# Designing an antibody Fv against RecX

A surface crowded with arginine and lysine poses a chemical problem: its charges must be paired or left in water, while its long aliphatic stems offer room for nonpolar packing. The helices at this site on the regulatory protein RecX presented such a surface, beside a short loop.

Target sequence: MADEVLSRFEEVGLINDSAFADAWVESRHHGRGLARRALARELRTKGVDSALIDEAVAQLDSEQEEATARELVARKLRSTRGLDRDKRLRRLAGMLARKGYPEGMALRVVRQALEGEDTEGLEDEGY

Starting Fv: VH: QVQLVQSGAEVKKPGSSVKVSCKASGYIFKLYETNWVRQAPGQGLEWMGRVDLLFDSIDYAEKFKKRVTITADKSTSTAYMELSSLRSEDTAVYYCARDDDDGDVPGYWGQGTLVTVSS VL: EIVLTQSPDFQSVTPKEKVTITCSANSALLKIYWYQQKPDQSPKLWVHGNTNLASGVPSRFSGSGSGTDFTLTINSLEAEDAATYYCHHVNNSTDTFGGGTKVEIK

Here is the predicted structure of the unmutated complex.
Amino acid sequence: MADEVLSRFEEVGLINDSAFADAWVESRHHGRGLARRALARELRTKGVDSALIDEAVAQLDSEQEEATARELVARKLRSTRGLDRDKRLRRLAGMLARKGYPEGMALRVVRQALEGEDTEGLEDEGY
Amino acid sequence: QVQLVQSGAEVKKPGSSVKVSCKASGYIFKLYETNWVRQAPGQGLEWMGRVDLLFDSIDYAEKFKKRVTITADKSTSTAYMELSSLRSEDTAVYYCARDDDDGDVPGYWGQGTLVTVSS
Amino acid sequence: EIVLTQSPDFQSVTPKEKVTITCSANSALLKIYWYQQKPDQSPKLWVHGNTNLASGVPSRFSGSGSGTDFTLTINSLEAEDAATYYCHHVNNSTDTFGGGTKVEIK
């Protein structure tokens, strides 16, 4: 009786922590665009064990992170048009850095988006 | 919890300099810009400049460019604003402010530092 | 140089009535921001991106406008809304504030 109750409590505790971490990753990556680094930092702050954190963030790979980074930049791109190119780069890359994206990926994604905007401008002018 | 704690009030003579400190906590200091804004008694807000620690760049308002120096110490998470050649019209509350979560505009403000320049 | 002109400078308004504050720019802007400041307090970001209320801002507030003309509205004034409101815009390497609109309870 006592052993069964303790086993149920431990099982619920372990399931809750793992389920919490998995739900956190899903919610914050798709809802706020957080990359694995930022998700891990948040889970540490919540007191989740490091092994559970590693397992939870492993749901994301670099391809998924980069796809999300491109989507984030695309949404913010228009709102930076009032700034010169250097300032736009800093604002967009800074946004990705704060969300936990690696600097190399962040700069690459932002430069490609700004370059793609220039190309679309030429096509829109219609030749 | 984002917090910006500024140095205490100062009384200065005309022609001297003042250096206001702004200690940041509750966030990764280098990932956000820190702005400096002042407000003279009974007057509006006046932006003075900002520092970007990711790119080590500083923007100054043209009005203050020759008299203001903005610096930061990443190891202590502290931003500084120094205003030189003080005049009586420099009497104001000086604020530091971190950008909002989107990184667009000042969103989290220090408590302000009153600097009084008395002749 | 972007210049933001707020109107009126001052309003004294009966509780529960509507407050309208305008901010006019000397050239077309994509985005404007609003700040609330109470006496002896730091400014608070109140509305960002023309219309988006900051966290904790009551729904009686709304922001609107585009181009050169922007409005902050309080549809039913409460006592705690007595404050000075500033519009704000970020330019390339500089920021600009409007002159402020002080709202008092009549």

Residues were numbered sequentially along each chain. All structures and binding outcomes were computed rather than measured. Each trial was compared with the parent sequence, the best design up to that point.

## Trial 1: heavy-chain Leu31 to Asp and Asp101 to Ser

Incorporating these mutations was predicted to reduce affinity greatly. Leu31 in CDR-H1 had packed against RecX Arg98, which Asp101 in CDR-H3 only grazed. The variant gave no reliable complex. Aspartate might complement arginine's charge, but could not reproduce leucine's nonpolar surface.

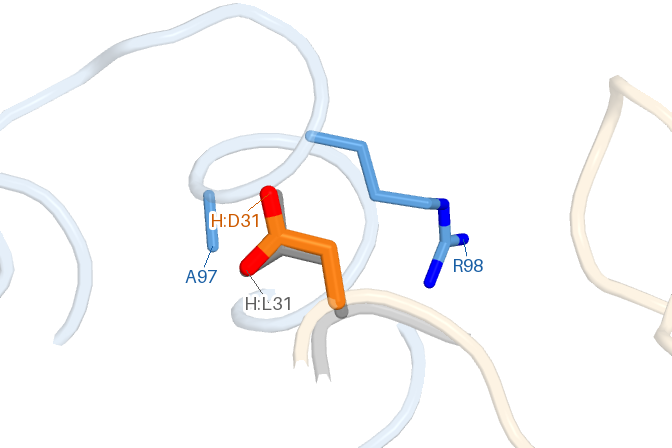
Heavy-chain Leu31 to Asp, with the old side chain gray, the new one orange, and RecX Ala97 and Arg98 blue. Each close-up shows one of several predicted models, with close polar atoms joined by dashes; only those that persist from model to model count as bonds in the text.

## Trial 2: heavy-chain Ile28 to Phe, Phe55 to Leu and Asp59 to Glu

The modelled complex was far weaker than the parent's. Ile28 in CDR-H1 had rested on RecX Arg41; in CDR-H2, Phe55 had covered RecX Arg90 and Asp59 had paired with RecX Lys87. No dependable binding arrangement remained, so the three effects could not be separated.

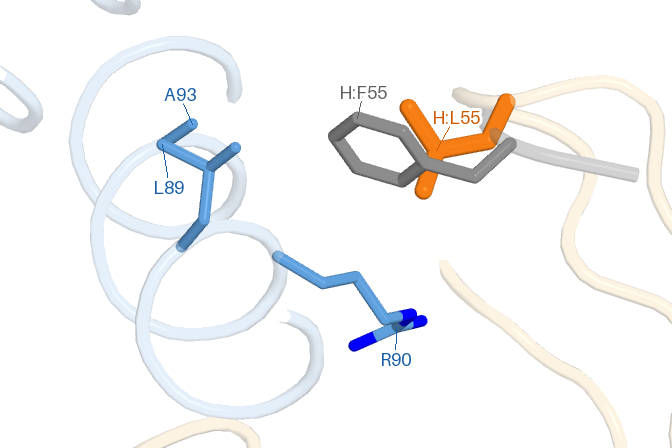
Heavy-chain Phe55 to Leu near RecX Leu89, Arg90 and Ala93.

## Trial 3: heavy-chain Ile28 to Glu, Ser57 to Phe and Asp104 to Gly

Swapped into the parent sequence, these mutations left predicted binding about the same. Glu28 added a salt bridge to RecX Arg41, and Phe57 in CDR-H2 packed on RecX Arg90. Gly104 in CDR-H3 gave up aspartate's salt bridge to RecX Lys76, but heavy-chain Asp102 took it over. Gains and losses perhaps cancelled, and the parent was kept.

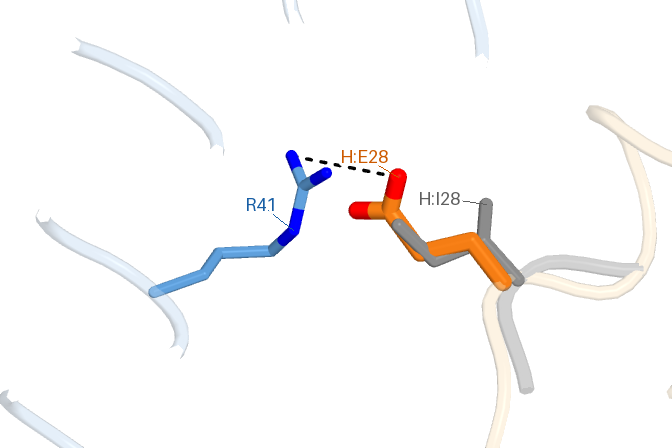
Heavy-chain Ile28 to Glu beside RecX Arg41.

## Trial 4: heavy-chain Asp59 to Tyr and light-chain Asn91 to Gly

With these mutations, the Fv was predicted to bind more readily, and both were carried forward. Tyr59 lost the salt bridge to RecX Lys87 and only brushed RecX Arg90. Gly91 in CDR-L3, like asparagine, made little contact, but light-chain Leu30 now packed against RecX Gly82. Removing a side chain may have let the light chain settle against the target loop.

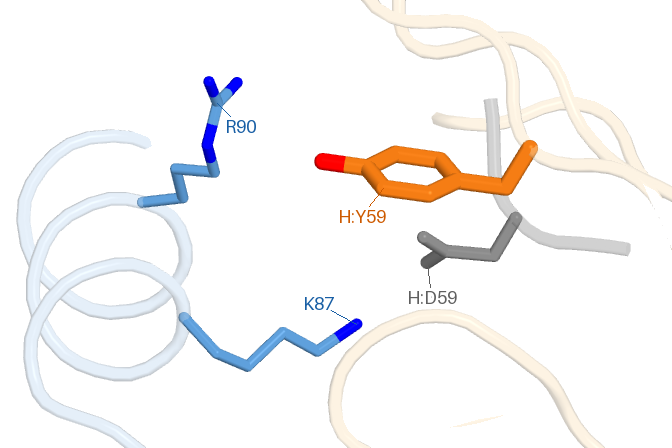
Heavy-chain Asp59 to Tyr near RecX Lys87 and Arg90.

## Trial 5: light-chain Leu30 to Gln and Ser93 to Lys

This pair was predicted to bind more tightly and became the parent sequence. Gln30 in CDR-L1 kept leucine's contact with RecX Gly82 but lost that with Arg81. Position 93 in CDR-L3 made no lasting contact before or after. The contacts did not explain the gain.

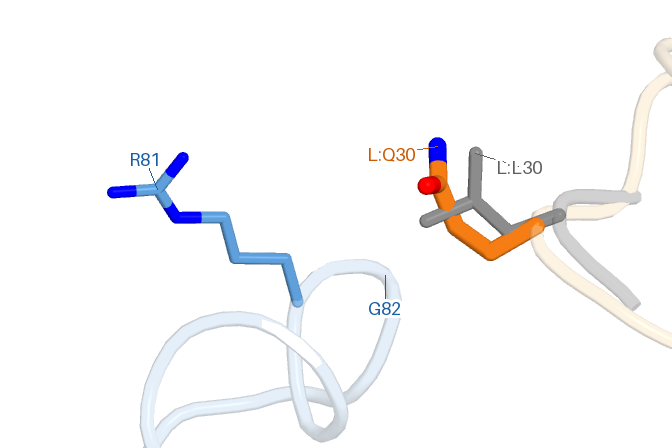
Light-chain Leu30 to Gln beside RecX Arg81 and Gly82.

## Trial 6: heavy-chain Phe55 to Leu and light-chain Gly91 to Glu

When these mutations were introduced, predicted binding declined sharply, leaving no credible complex. Leucine again removed the flat ring that had lain against RecX Arg90, while glutamate put bulk and charge near RecX Leu83 and Lys87. Either could have been responsible.

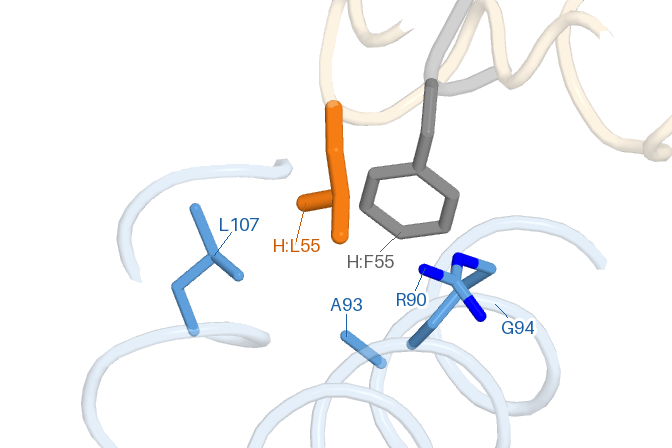
Heavy-chain Phe55 to Leu near RecX Arg90, Ala93 and Gly94.

## Trial 7: heavy-chain Phe55 to Ser and Asp104 to Tyr

Incorporating this pair was expected to reduce affinity severely, and the Fv found no reliable placement. Serine was too small to cover RecX Arg90, and neutral tyrosine could not replace the salt bridges from Asp104 to RecX Lys76 and Arg91.

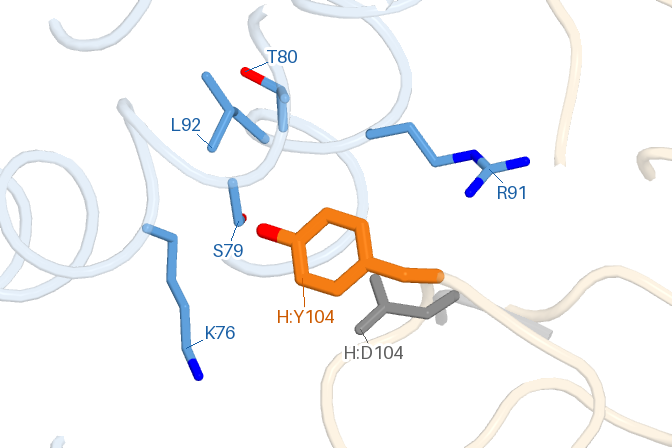
Heavy-chain Asp104 to Tyr near RecX Lys76, Ser79 and Arg91.

## Trial 8: heavy-chain Leu31 to Asp and Leu54 to Phe

The variant was predicted to bind far less tightly, with no well-defined complex. Leu31 had packed on RecX Arg98, and Leu54 in CDR-H2 on RecX Ala97. This second setback with Asp31 suggested a need for nonpolar packing there, although the larger Phe54 might also have crowded the helix.

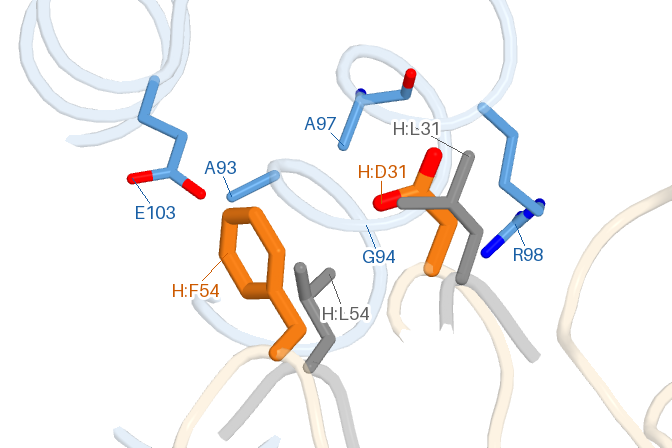
Heavy-chain Leu54 to Phe and Leu31 to Asp near RecX Gly94, Ala97 and Arg98.

## Trial 9: heavy-chain Asp104 to Glu, light-chain Lys31 to His and Asn92 to Ser

Swapped into the parent sequence, these mutations impaired predicted binding. His31 in CDR-L1 and Ser92 in CDR-L3 preserved hydrogen bonds to the RecX backbone at Ser79 and Asp84, respectively. Glu104 kept the salt bridge to RecX Lys76 but lost that to Arg91, suggesting that the longer acid fitted less well.

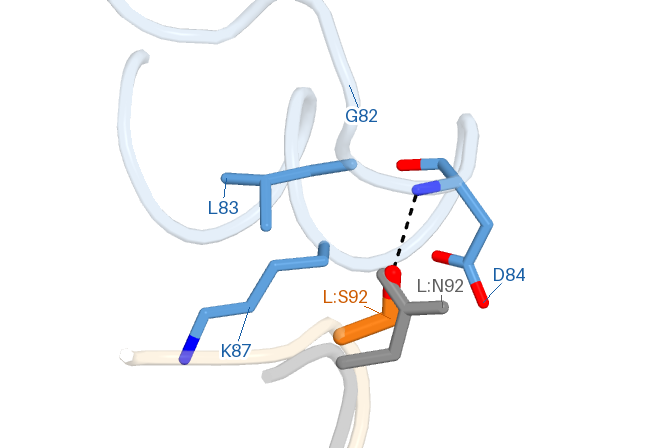
Light-chain Asn92 to Ser near RecX Leu83, Asp84 and Lys87.

## Trial 10: heavy-chain Asp52 to Trp and Tyr59 to Asp, light-chain Asn92 to Ser

So mutated, the Fv bound more readily in the prediction, and all three mutations were carried forward. Asp52 in CDR-H2 had scarcely reached RecX Arg90, whereas Trp52 packed against both Arg90 and Gly94. Heavy-chain Phe55 extended onto RecX Ala93 and Gly94, and heavy-chain Glu33 gained a salt bridge to RecX Lys87.

The restored Asp59 made no steady contact, and Ser92 kept asparagine's hydrogen bond. Broad rings lying over small helix residues offered a plausible explanation, although Trp52 was never tested alone.

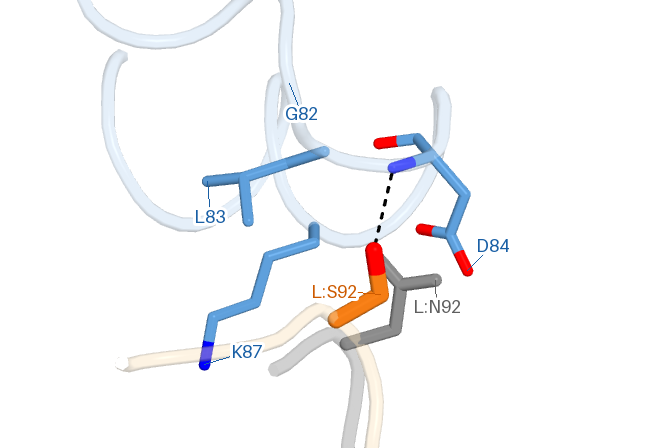
Light-chain Asn92 to Ser beside the RecX loop residues Gly82, Leu83 and Asp84.

## Trial 11: heavy-chain Leu54 to Ile and light-chain Ser92 to Leu

This pair was predicted to bind far more loosely and yielded no trustworthy complex. Leu54 had only skimmed RecX Gly94 and Ala97. Leucine at 92 lacked a polar side chain to bond with the RecX Asp84 backbone, making it the likelier cause.

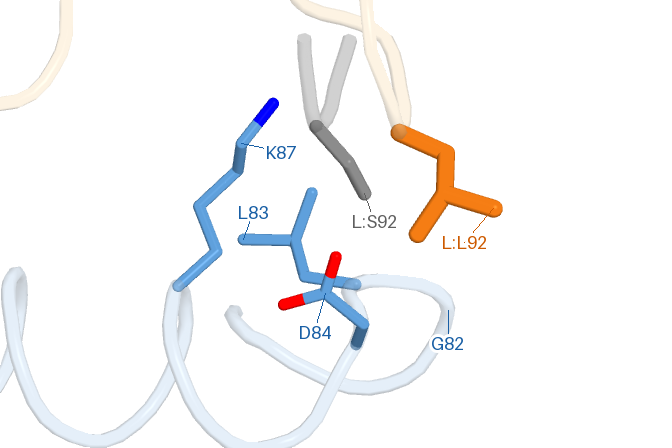
Light-chain Ser92 to Leu near RecX Leu83, Asp84 and Lys87.

## Trial 12: heavy-chain Asp104 to Ile and light-chain Ala54 to Val

When these mutations were introduced, computed binding fell steeply. Ile104 packed on RecX Arg91 but lost the salt bridges to Lys76 and Arg91 and a backbone hydrogen bond. Position 54 in CDR-L2 made no steady contact either way. The likely cost was unpaired charge, without the compensation seen with Gly104.

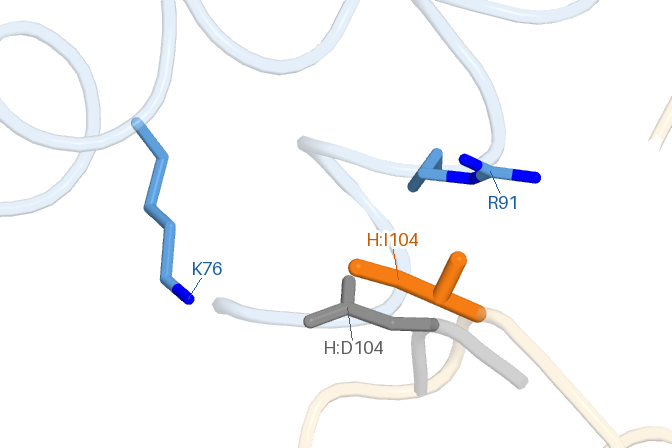
Heavy-chain Asp104 to Ile beside RecX Lys76 and Arg91.

## Trial 13: heavy-chain Arg50 to Trp and Gly103 to Ser

Incorporating these mutations was predicted to reduce affinity greatly. Trp50 in CDR-H2 removed a positive charge near RecX Lys87 and packed on Arg90, while Ser103 lost glycine's light contacts. However, heavy-chain Glu33 lost its salt bridge to RecX Lys87, and heavy-chain Asp102 its backbone bond to RecX Arg98. The original residues may have positioned these neighbors.

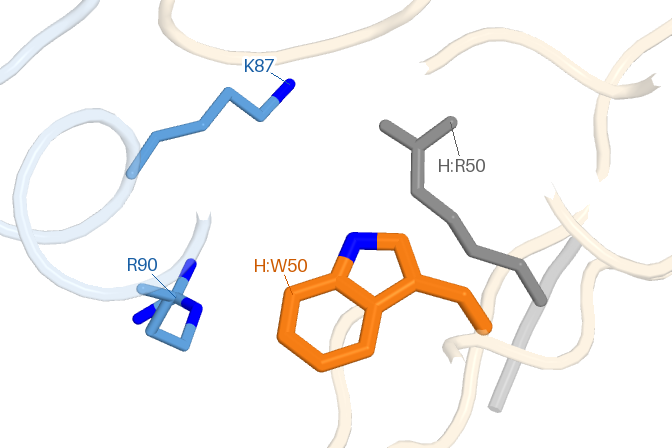
Heavy-chain Arg50 to Trp near RecX Lys87 and Arg90.

## Trial 14: heavy-chain Glu33 to Ile, Arg50 to Glu and Asp104 to Ile

The modelled complex was much weaker than the parent's. The isoleucines abolished salt bridges to RecX Lys87, Lys76 and Arg91, and Glu50 formed none in their place. All three new residues merely grazed RecX Arg91, suggesting that an acid's position mattered as well as its charge.

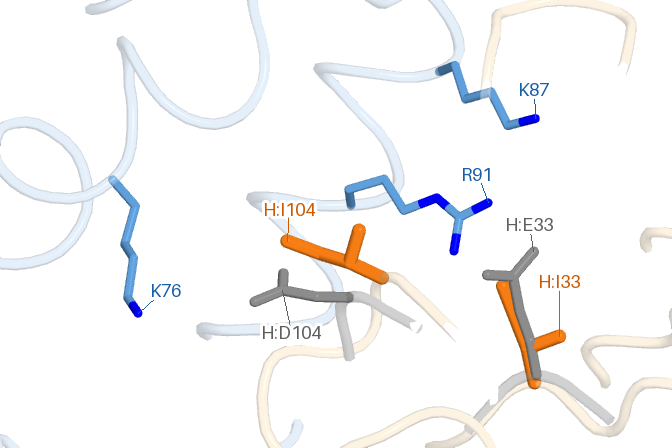
Heavy-chain Asp104 to Ile and Glu33 to Ile near RecX Lys76, Lys87 and Arg91.

## Trial 15: heavy-chain Ser57 to Lys and light-chain Ser92 to Thr

Swapped into the parent sequence, this pair severely impaired predicted binding. Lys57 brought a like charge against RecX Arg90. Thr92 still touched RecX Asp84 but lost the hydrogen bond, perhaps because branching reoriented its hydroxyl. The salt bridge from heavy-chain Glu33 to RecX Lys87 also disappeared.

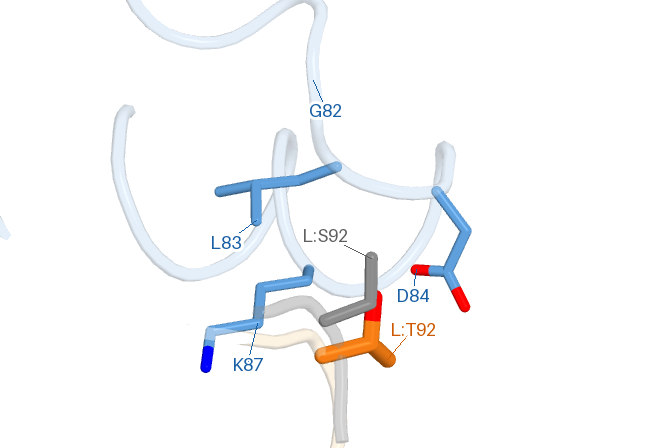
Light-chain Ser92 to Thr near RecX Leu83, Asp84 and Lys87.

## What the predictions favored

The best design came from trial 10 and was predicted to bind far better than the start, with a confidently modelled interface. It differed by heavy-chain Trp52 and light-chain Gln30, Gly91, Ser92 and Lys93.

Final Fv: VH: QVQLVQSGAEVKKPGSSVKVSCKASGYIFKLYETNWVRQAPGQGLEWMGRVWLLFDSIDYAEKFKKRVTITADKSTSTAYMELSSLRSEDTAVYYCARDDDDGDVPGYWGQGTLVTVSS VL: EIVLTQSPDFQSVTPKEKVTITCSANSALQKIYWYQQKPDQSPKLWVHGNTNLASGVPSRFSGSGSGTDFTLTINSLEAEDAATYYCHHVGSKTDTFGGGTKVEIK

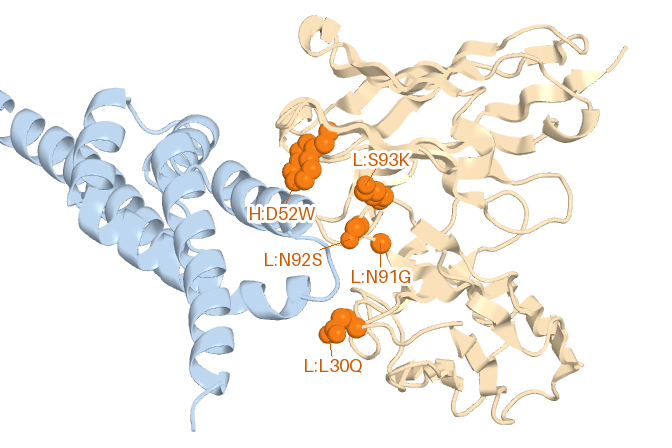
The final complex, with RecX pale blue, the Fv pale orange, and side chains that differ from the start as orange spheres.

The predictions favored aromatic rings at heavy-chain 52 and 55 over RecX Arg90, Ala93 and Gly94, with heavy-chain Leu31 and Tyr32 against RecX Arg98. They also favored precisely placed acids: heavy-chain Asp104 for RecX Lys76 and Arg91, and heavy-chain Glu33 for RecX Lys87. At the target loop, they favored glycine at light-chain 91 and a small, unbranched hydrogen-bonding side chain at 92.

Although no mutation was tested alone, the predictions argued against removing the Phe55 ring, placing an acid at heavy-chain 31, making heavy-chain 104 bulky and uncharged, or adding positive charge beside RecX Arg90.